Side-chain swaps in a minibinder against a hemerythrin domain

The target is a hemerythrin domain-containing protein from Thermomonas: MNTSRIKSDHDALYASMGELRRLVQADVAGNAEALFAELKKLDATIKLHLAIEDRMLYPALASASDPQVAAVGKRFQHEMGGLAAAYGDFASRWDSAMRIAAAPGPFQREALGLLDALHARIQHEDLELLPLAEAL

The starting binder has 89 residues: LSFYQELFKNLKSYFEPFKDFLNIVRKKGRSTSSGKDLKDVKNSKKAIKSFLEFLLELVLKAKRESGGEVPEKDFDKLEKQLKDVIKSI

Predicted structure:
């Protein structure tokens, strides 16, 4: 398949995650409005991007007749499949700049954990998964 | 662009790559006699259909919620295109 849209999404996600990490590490309470604005930008892309992978790409690879390809797809389903729900739970807890500013410690810990998980998923996809998807 | 205008643009932009992927999978299905290849074609069609059905659900939800920020005829066109491709799978 043509993976150019998935790669383009990864570039946009890297940029947004980088900005979020910078703001979180500098001053969560002072940056609460900017953090929420950046989370809204992320939300416009992330749910649909994760849905492509969870609903189409991972199942297609996991069902491949080549056992090496199937093993990669199944590993990604197992290891990465909860991230859409984790993002949804995070977005529900932190649904305003005021909520972020009121609890900067908890926000920082949860945000950095989510950003680390997203970054790892995208890196592993770029390295291992997308080459196999291009062969589909 | 408003939120719904950007969402509509994104929904539309995901449709084209999956149409292209479906065409590749169909071409492989026409040109192979391998049992392994035919199983892979069947599974890929199923995955594409599942995603396009999800995309259709998002289009219908966005149409209800947009409050006219995107013309209903633009949603209706994308809805019809999605339904036609899904029916063809």
């Amino acid at each position: 398949m043509n993976t150019s849209r998935i790669k383009s999404d990864h570039d946009a996600l890297y940029a947004s995650m980088g900005e979020l990490r910078r703001l979180v590490q500098a001053d969560v309470a002072g940056n609460a409005e900017a953090l929420f604005a950046e989370l809204k930008k992320l939300d416009a892309t992330i749910k649909l991007h994760l849905a492509i992978e969870d609903r189409m790409l991972y199942p297609a690879l996991a069902s491949a007749s080549d056992p090496q390809v199937a093993a990669v797809g199944k590993r990604f389903q197992h290891e990465m499949g909860g991230l859409a729900a984790a993002y949804g739970d995070f977005a529900s807890r932190w649904d305003s700049a005021m909520r972020i500013a009121a609890a900067p410690g908890p926000f920082q810990r949860e945000a950095l954990g989510l950003l680390d998980a997203l970054h790892a998923r995208i890196q592993h996809e770029d390295l291992e998964l997308l080459p196999l998807a291009e062969a589909l | 662009l408003s939120f719904y205008q950007e969402l509509f643009k994104n929904l539309k932009s995901y449709f084209e790559p999956f149409k292209d992927f479906l065409n590749i999978v169909r071409k492989k299905g026409r040109s192979t006699s391998s049992g392994k290849d035919l199983k892979d074609v069947k599974n890929s069609k199923k995955a594409i259909k599942s995603f396009l059905e999800f995309l259709l659900e998002l289009v219908l939800k966005a149409k209800r919620e947009s409050g006219g920020e995107v013309p209903e005829k633009d949603f209706d066109k994308l809805e019809k295109q999605l339904k036609d491709v899904i029916k063809s799978i």

The site is mostly helical. The target's nonpolar Leu48, Ala51, Ile52 and Met56 are accompanied by charged Arg5, Asp9, Asp43, Lys47 and Arg55, and by a loop carrying Ser65. The binder meets them with helices 1 and 2. Every structure here is modelled, and every verdict on binding is a prediction drawn from those models, not a measurement.

1. Q: What does L58E, in binder helix 2, do to the starting design? A: It is predicted to be helpful. Leucine rests against target Leu48, whereas glutamate only grazes Leu48 and Lys47. An acid may suit the neighbourhood of that positive lysine. This mutant becomes the incumbent, the best design so far.

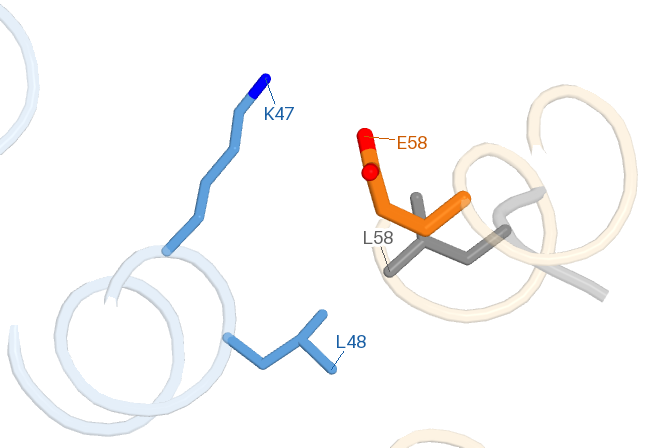
L58E beside target Lys47 and Leu48, with the old side chain gray, the new one orange and target residues blue. Only one of the repeated predictions is pictured each time, with dashes for its possible hydrogen bonds; the description keeps to bonds found in a majority of the models.

2. Q: How do Y14F, F51Y and F54E fare together? A: They fall far behind in the prediction, with no reliable placement on the target. In the incumbent, all three rings cover the target's nonpolar patch, and Tyr14 hydrogen-bonds to target Asp9. Removing that hydroxyl or making the other positions more polar could each be costly.

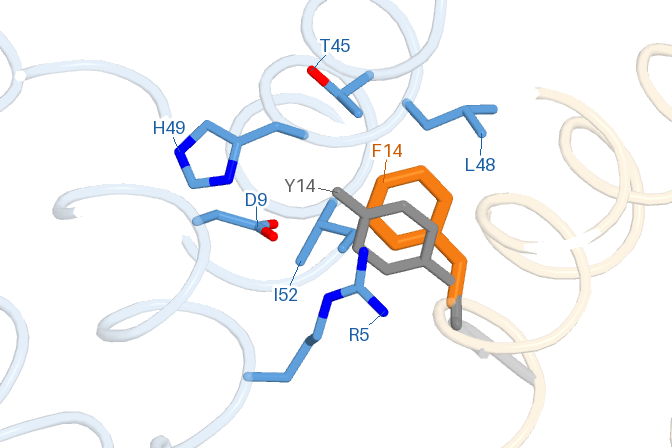
Y14F, superimposed on the earlier pose, near target Arg5, Asp9, Leu48 and Ile52.

3. Q: What about S13W, in helix 1? A: It is predicted to be harmless, and the incumbent stays. Serine hydrogen-bonds to target Arg5; tryptophan lies against it and makes a backbone hydrogen bond. Binder Pro17 gains contact with Arg5 as Tyr14 loses it, perhaps an even trade.

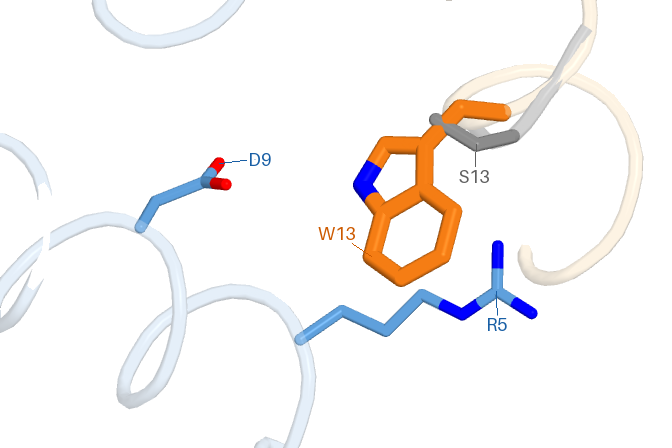
S13W with target Arg5 and Asp9.

4. Q: And S13E at the same spot? A: The prediction comes out about level, so serine stays. The hydrogen bond to target Arg5 becomes a salt bridge, whose attraction may only repay the cost of shedding water.

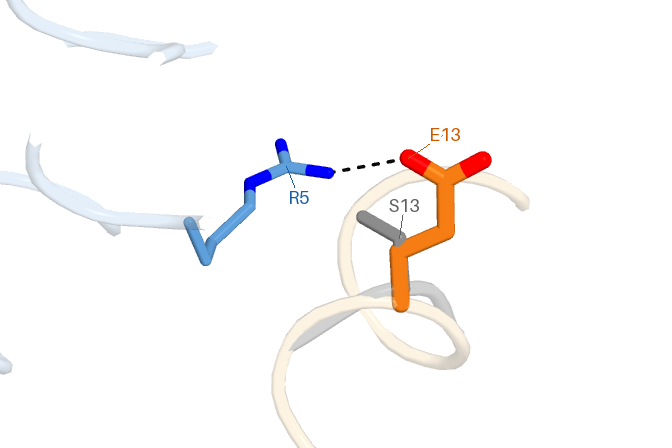
S13E with target Arg5.

5. Q: What follows from K36F, in helix 2? A: Little change is expected, and the swap is not kept. Lysine touches target Ser65, while phenylalanine lies on Ile52 and Met56. Among other shifts, binder Phe18 loses target Ile52, which may offset the new packing.

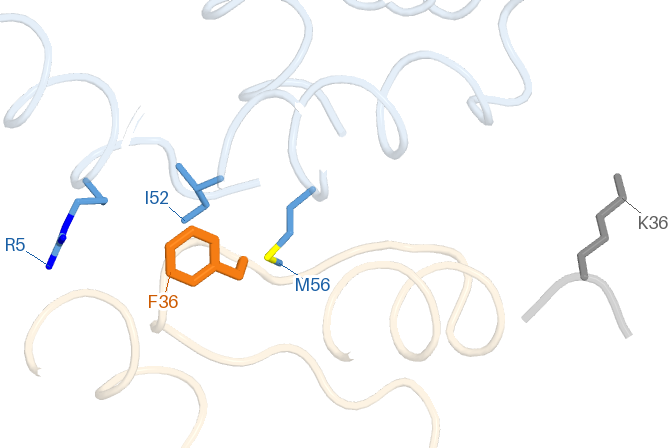
K36F, with the old binder superimposed on the new pose, near target Arg5, Ile52 and Met56.

6. Q: How does helix 2 take F51V? A: This mutant underperforms in silico. Phenylalanine spans target Ala51, Ile52 and Met56, but valine reaches only Ile52. The smaller side chain probably leaves too much of this greasy surface uncovered.

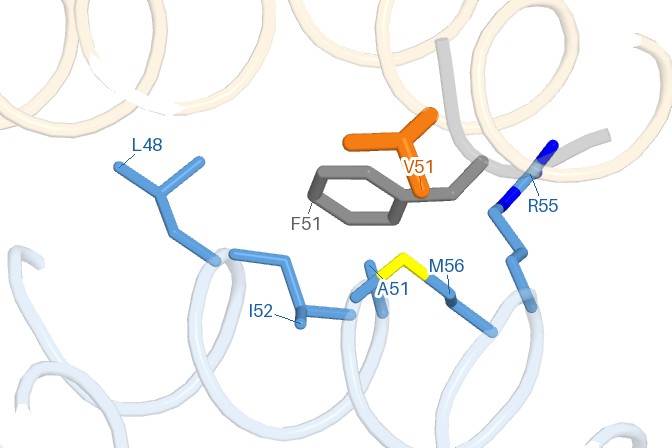
F51V facing target Ala51, Ile52 and Met56.

7. Q: What if helix 1 carries N10H, L11V and F21I? A: The trio is expected to hurt badly, and no trustworthy complex emerges. Beforehand, Asn10 hydrogen-bonds to target Arg5 and the Ala44 backbone, Leu11 covers target Leu48, and Phe21 meets target Met1, Met56 and Leu136. Any of these swaps could be responsible.

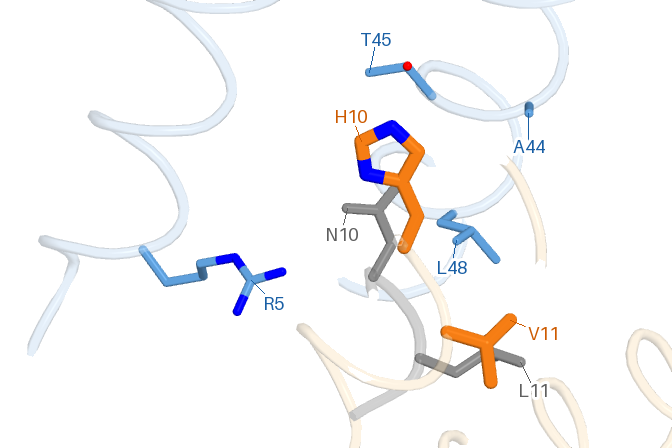
N10H and L11V near target Arg5, Ala44, Thr45 and Leu48.

8. Q: Where do L11E, Y14Q and I48V lead? A: They are predicted to be very harmful, leaving the binder's position uncertain. Binder Leu11 and Tyr14 both cover target Leu48, while binder Ile48 only brushes target Met56. Polar groups over Leu48 are a plausible cause, though no swap is isolated.

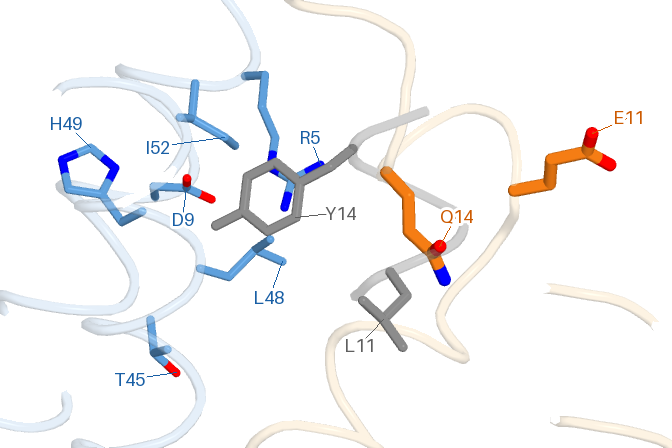
Y14Q and L11E near target Asp9, Leu48 and Ile52.

9. Q: What does P17T do in helix 1? A: It comes out behind in the prediction. Either residue just skims target Arg5, so local contacts do not explain this. Elsewhere, binder Phe21 loses target Leu136, and hydrogen bonds to the target backbone at Ser63 and Ser65 disappear. Proline may shape the helix in a way that supports them.

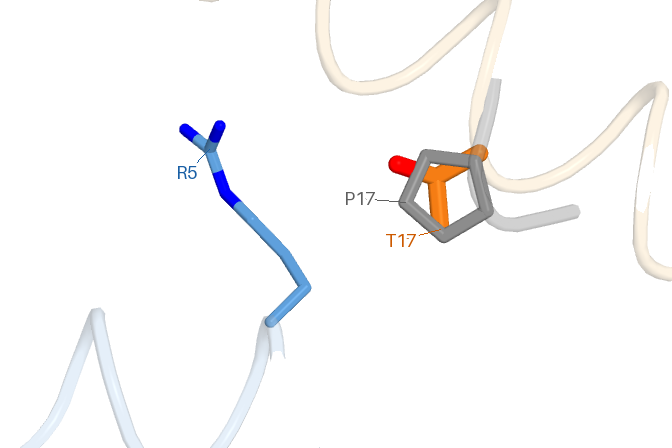
P17T beside target Arg5.

10. Q: How does F21L, further along that helix, compare? A: It underperforms severely in silico. The ring bridges target Met1, Met56 and Leu136, whereas leucine hardly reaches Met56. Binder Asp40 and Asn43 also lose hydrogen bonds to the target backbone. Being nonpolar is apparently not enough without the ring's reach.

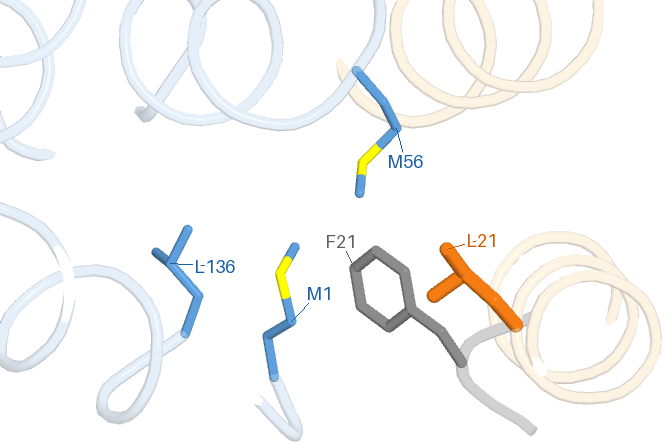
F21L among target Met1, Met56 and Leu136.

11. Q: What happens with L11K alone? A: It is expected to hurt greatly, and the model finds no dependable arrangement. A charged side chain replaces the leucine lying on target Leu48. This position probably needs a well-fitting hydrocarbon, consistent with the mutants containing L11V and L11E.

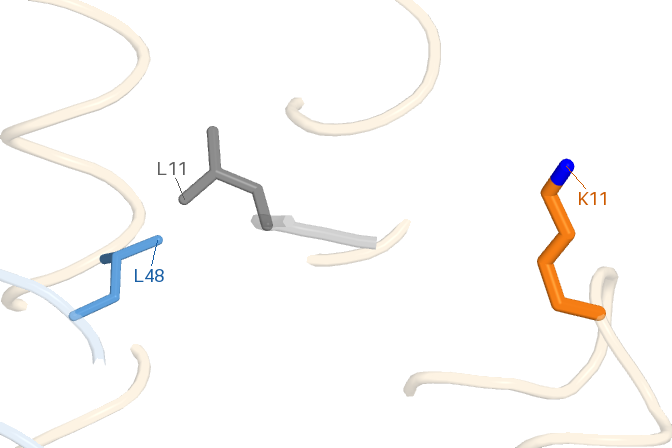
L11K, superimposed on the earlier pose, beside target Leu48.

12. Q: What of E6Q, S13A and Y14T, all in helix 1? A: The prediction puts them far behind, without a credible docked structure. The original residues touch target Ala44, Arg5 and the Asp9, Leu48 and Ile52 region, respectively. Losing the large Tyr14 ring is a likely cause, but again it is not tested alone.

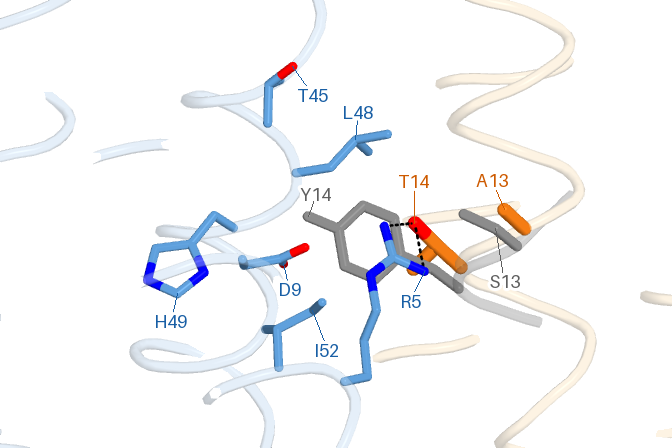
Y14T and S13A near target Arg5, Asp9, Leu48 and Ile52.

13. Q: What does F3Y do at the start of helix 1? A: It is expected to help, and joins L58E in the incumbent. Tyrosine retains the packing against target Lys40, Asp43 and Ala44 and adds a hydrogen bond to Asp43. Its hydroxyl seems well suited to this polar edge.

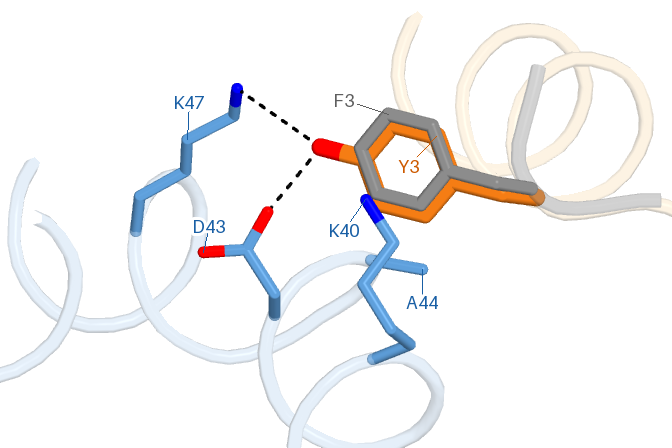
F3Y with target Lys40, Asp43 and Ala44.

14. Q: How does D40E, in helix 2, fare? A: It outperforms the incumbent in silico and is carried forward. Both acids hydrogen-bond to target Ser65 and its backbone, but glutamate also lies along Ser63 and Ala64. Binder Asp37 gains a bond to Ser65. These gains apparently outweigh contacts lost by binder Lys36 and Asn43.

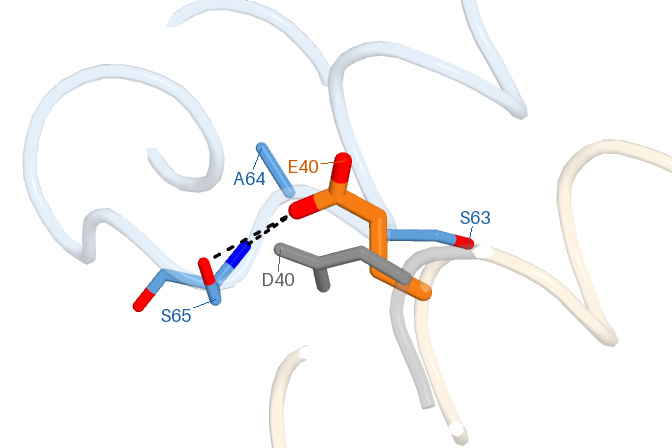
D40E alongside target Ser63, Ala64 and Ser65.

15. Q: What comes of L7D, K36Y and I48V? A: The set is predicted to be harmful. Leu7 sits against target Ala44 and Leu48, while aspartate merely skirts Ala44 and Lys47. On the binder, Tyr36 finds no steady partner, Val48 loosens contact with target Met56, and Tyr3 loses target Asp43. Thinner packing may explain the result.

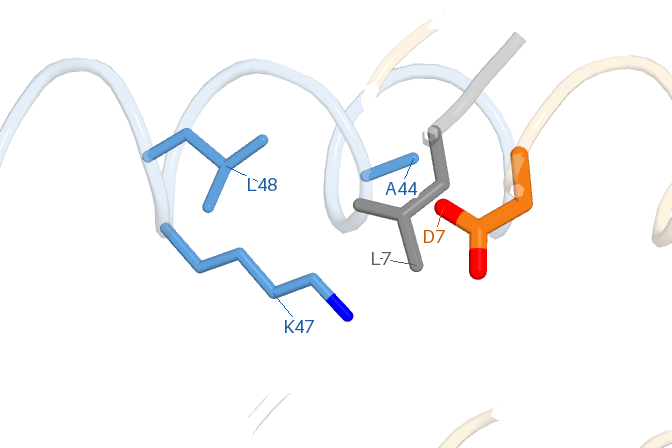
L7D near target Ala44, Lys47 and Leu48.

16. Q: And S13E, F18A and F54Y together? A: They come out far ahead in the prediction, and all three enter the incumbent. Glu13 leans on target Arg5 in place of a hydrogen bond. Ala18 gives up most contact with target Ile52 and Met56, and Tyr54 keeps target Ala51 and Arg55 but loses Leu48. Meanwhile binder Tyr14, Pro17 and Ser50 gain target His49, Ile52 and Arg55, respectively, though binder Glu58 loses a salt bridge it has by now formed with Lys47. The helices may settle more favorably, but no single swap can take the credit.

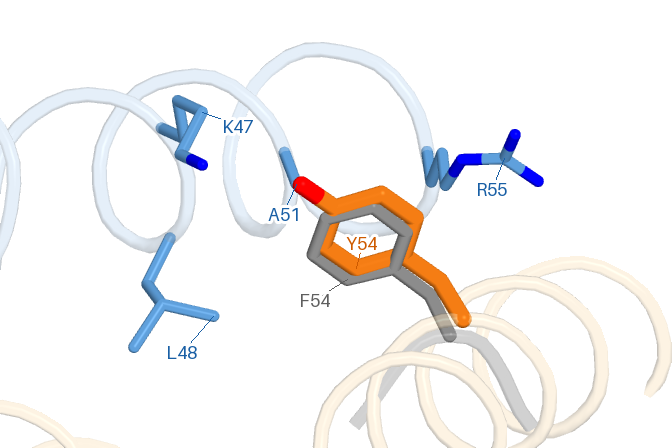
F54Y with target Leu48, Ala51 and Arg55.

17. Q: What does E40T change? A: The swap is predicted to be harmless, with no real gain, so glutamate stays. Threonine gives up packing but hydrogen-bonds to target Ser65 and the Ser63 backbone, apparently a comparable way to hold this stretch.

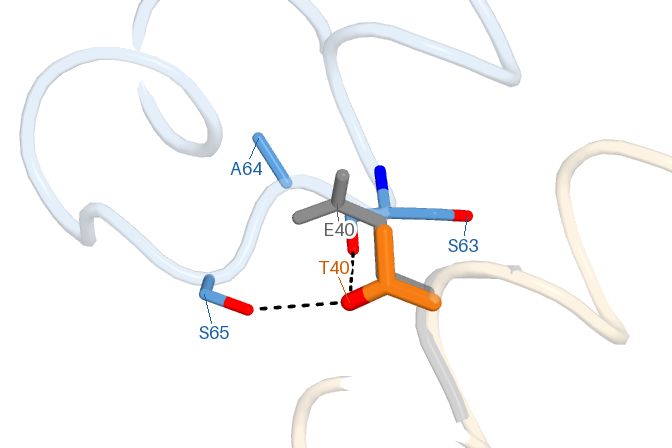
E40T alongside target Ser63, Ala64 and Ser65.

18. Q: How does helix 2 respond to A47L? A: The swap is expected to hurt. Alanine nestles against target Met56, whereas leucine reaches Pro59 and Ala60. Binder Glu40 and Asn43 lose target Ser63, and Ser50 loses target Arg55, suggesting that the added bulk displaces the helix.

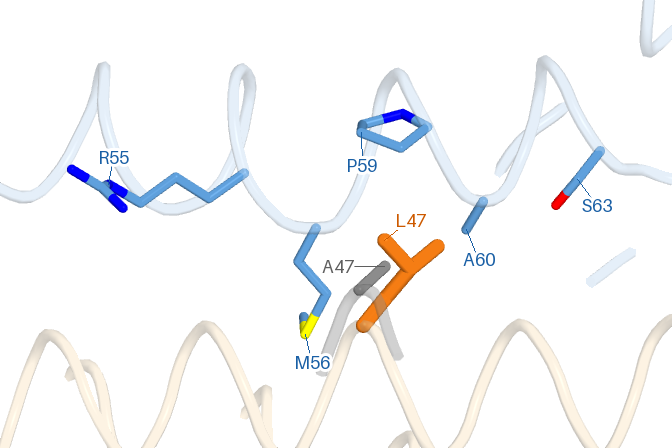
A47L near target Met56, Pro59 and Ala60.

19. Q: What about L7Y, in helix 1? A: It roughly ties in silico and is not kept. Leucine now only brushes target Ala44 and Leu48; tyrosine presses on both and on Lys47. Binder Tyr3 gains a hydrogen bond to Lys47, but binder Lys61 comes near that like charge, possibly cancelling the benefit.

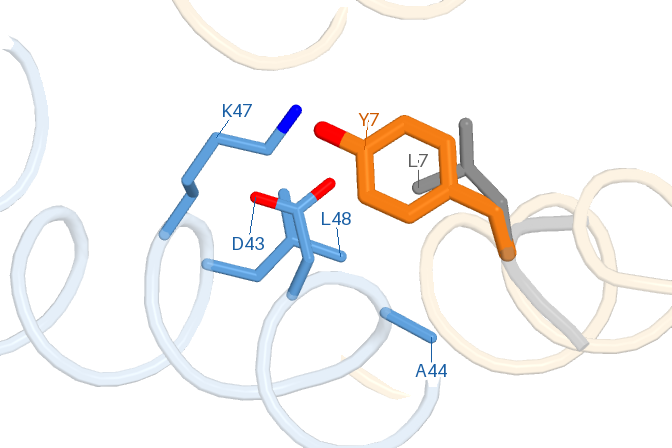
L7Y with target Ala44, Lys47 and Leu48.

The best design overall is mutant 16, which carries F3Y, S13E, F18A, D40E, F54Y and L58E and is far ahead of the start in the prediction: LSYYQELFKNLKEYFEPAKDFLNIVRKKGRSTSSGKDLKEVKNSKKAIKSFLEYLLEEVLKAKRESGGEVPEKDFDKLEKQLKDVIKSI

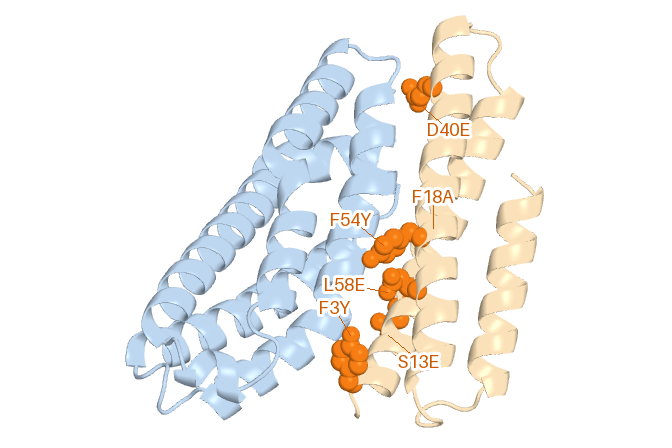
The final complex, with the target pale blue, the binder pale orange and side chains that differ from the start as orange spheres.

For this target, the predictions favor a nonpolar core of binder side chains: Leu11 on target Leu48, Phe21 across target Met1, Met56 and Leu136, and Phe51 over target Ala51, Ile52 and Met56. Binder Tyr14, which combines packing with a hydrogen bond to target Asp9, appears to belong here too, though that evidence comes only from combined swaps.

Around the core they favor polar partners: Tyr3 for target Asp43, glutamate or threonine at position 40 for the target's Ser65 loop, and glutamate at position 58. Binder Glu13, Ala18 and Tyr54 are favored as a set. The predictions argue against a charge at binder position 11, smaller aliphatic side chains at 21 or 51, added bulk at 47, and threonine in place of Pro17.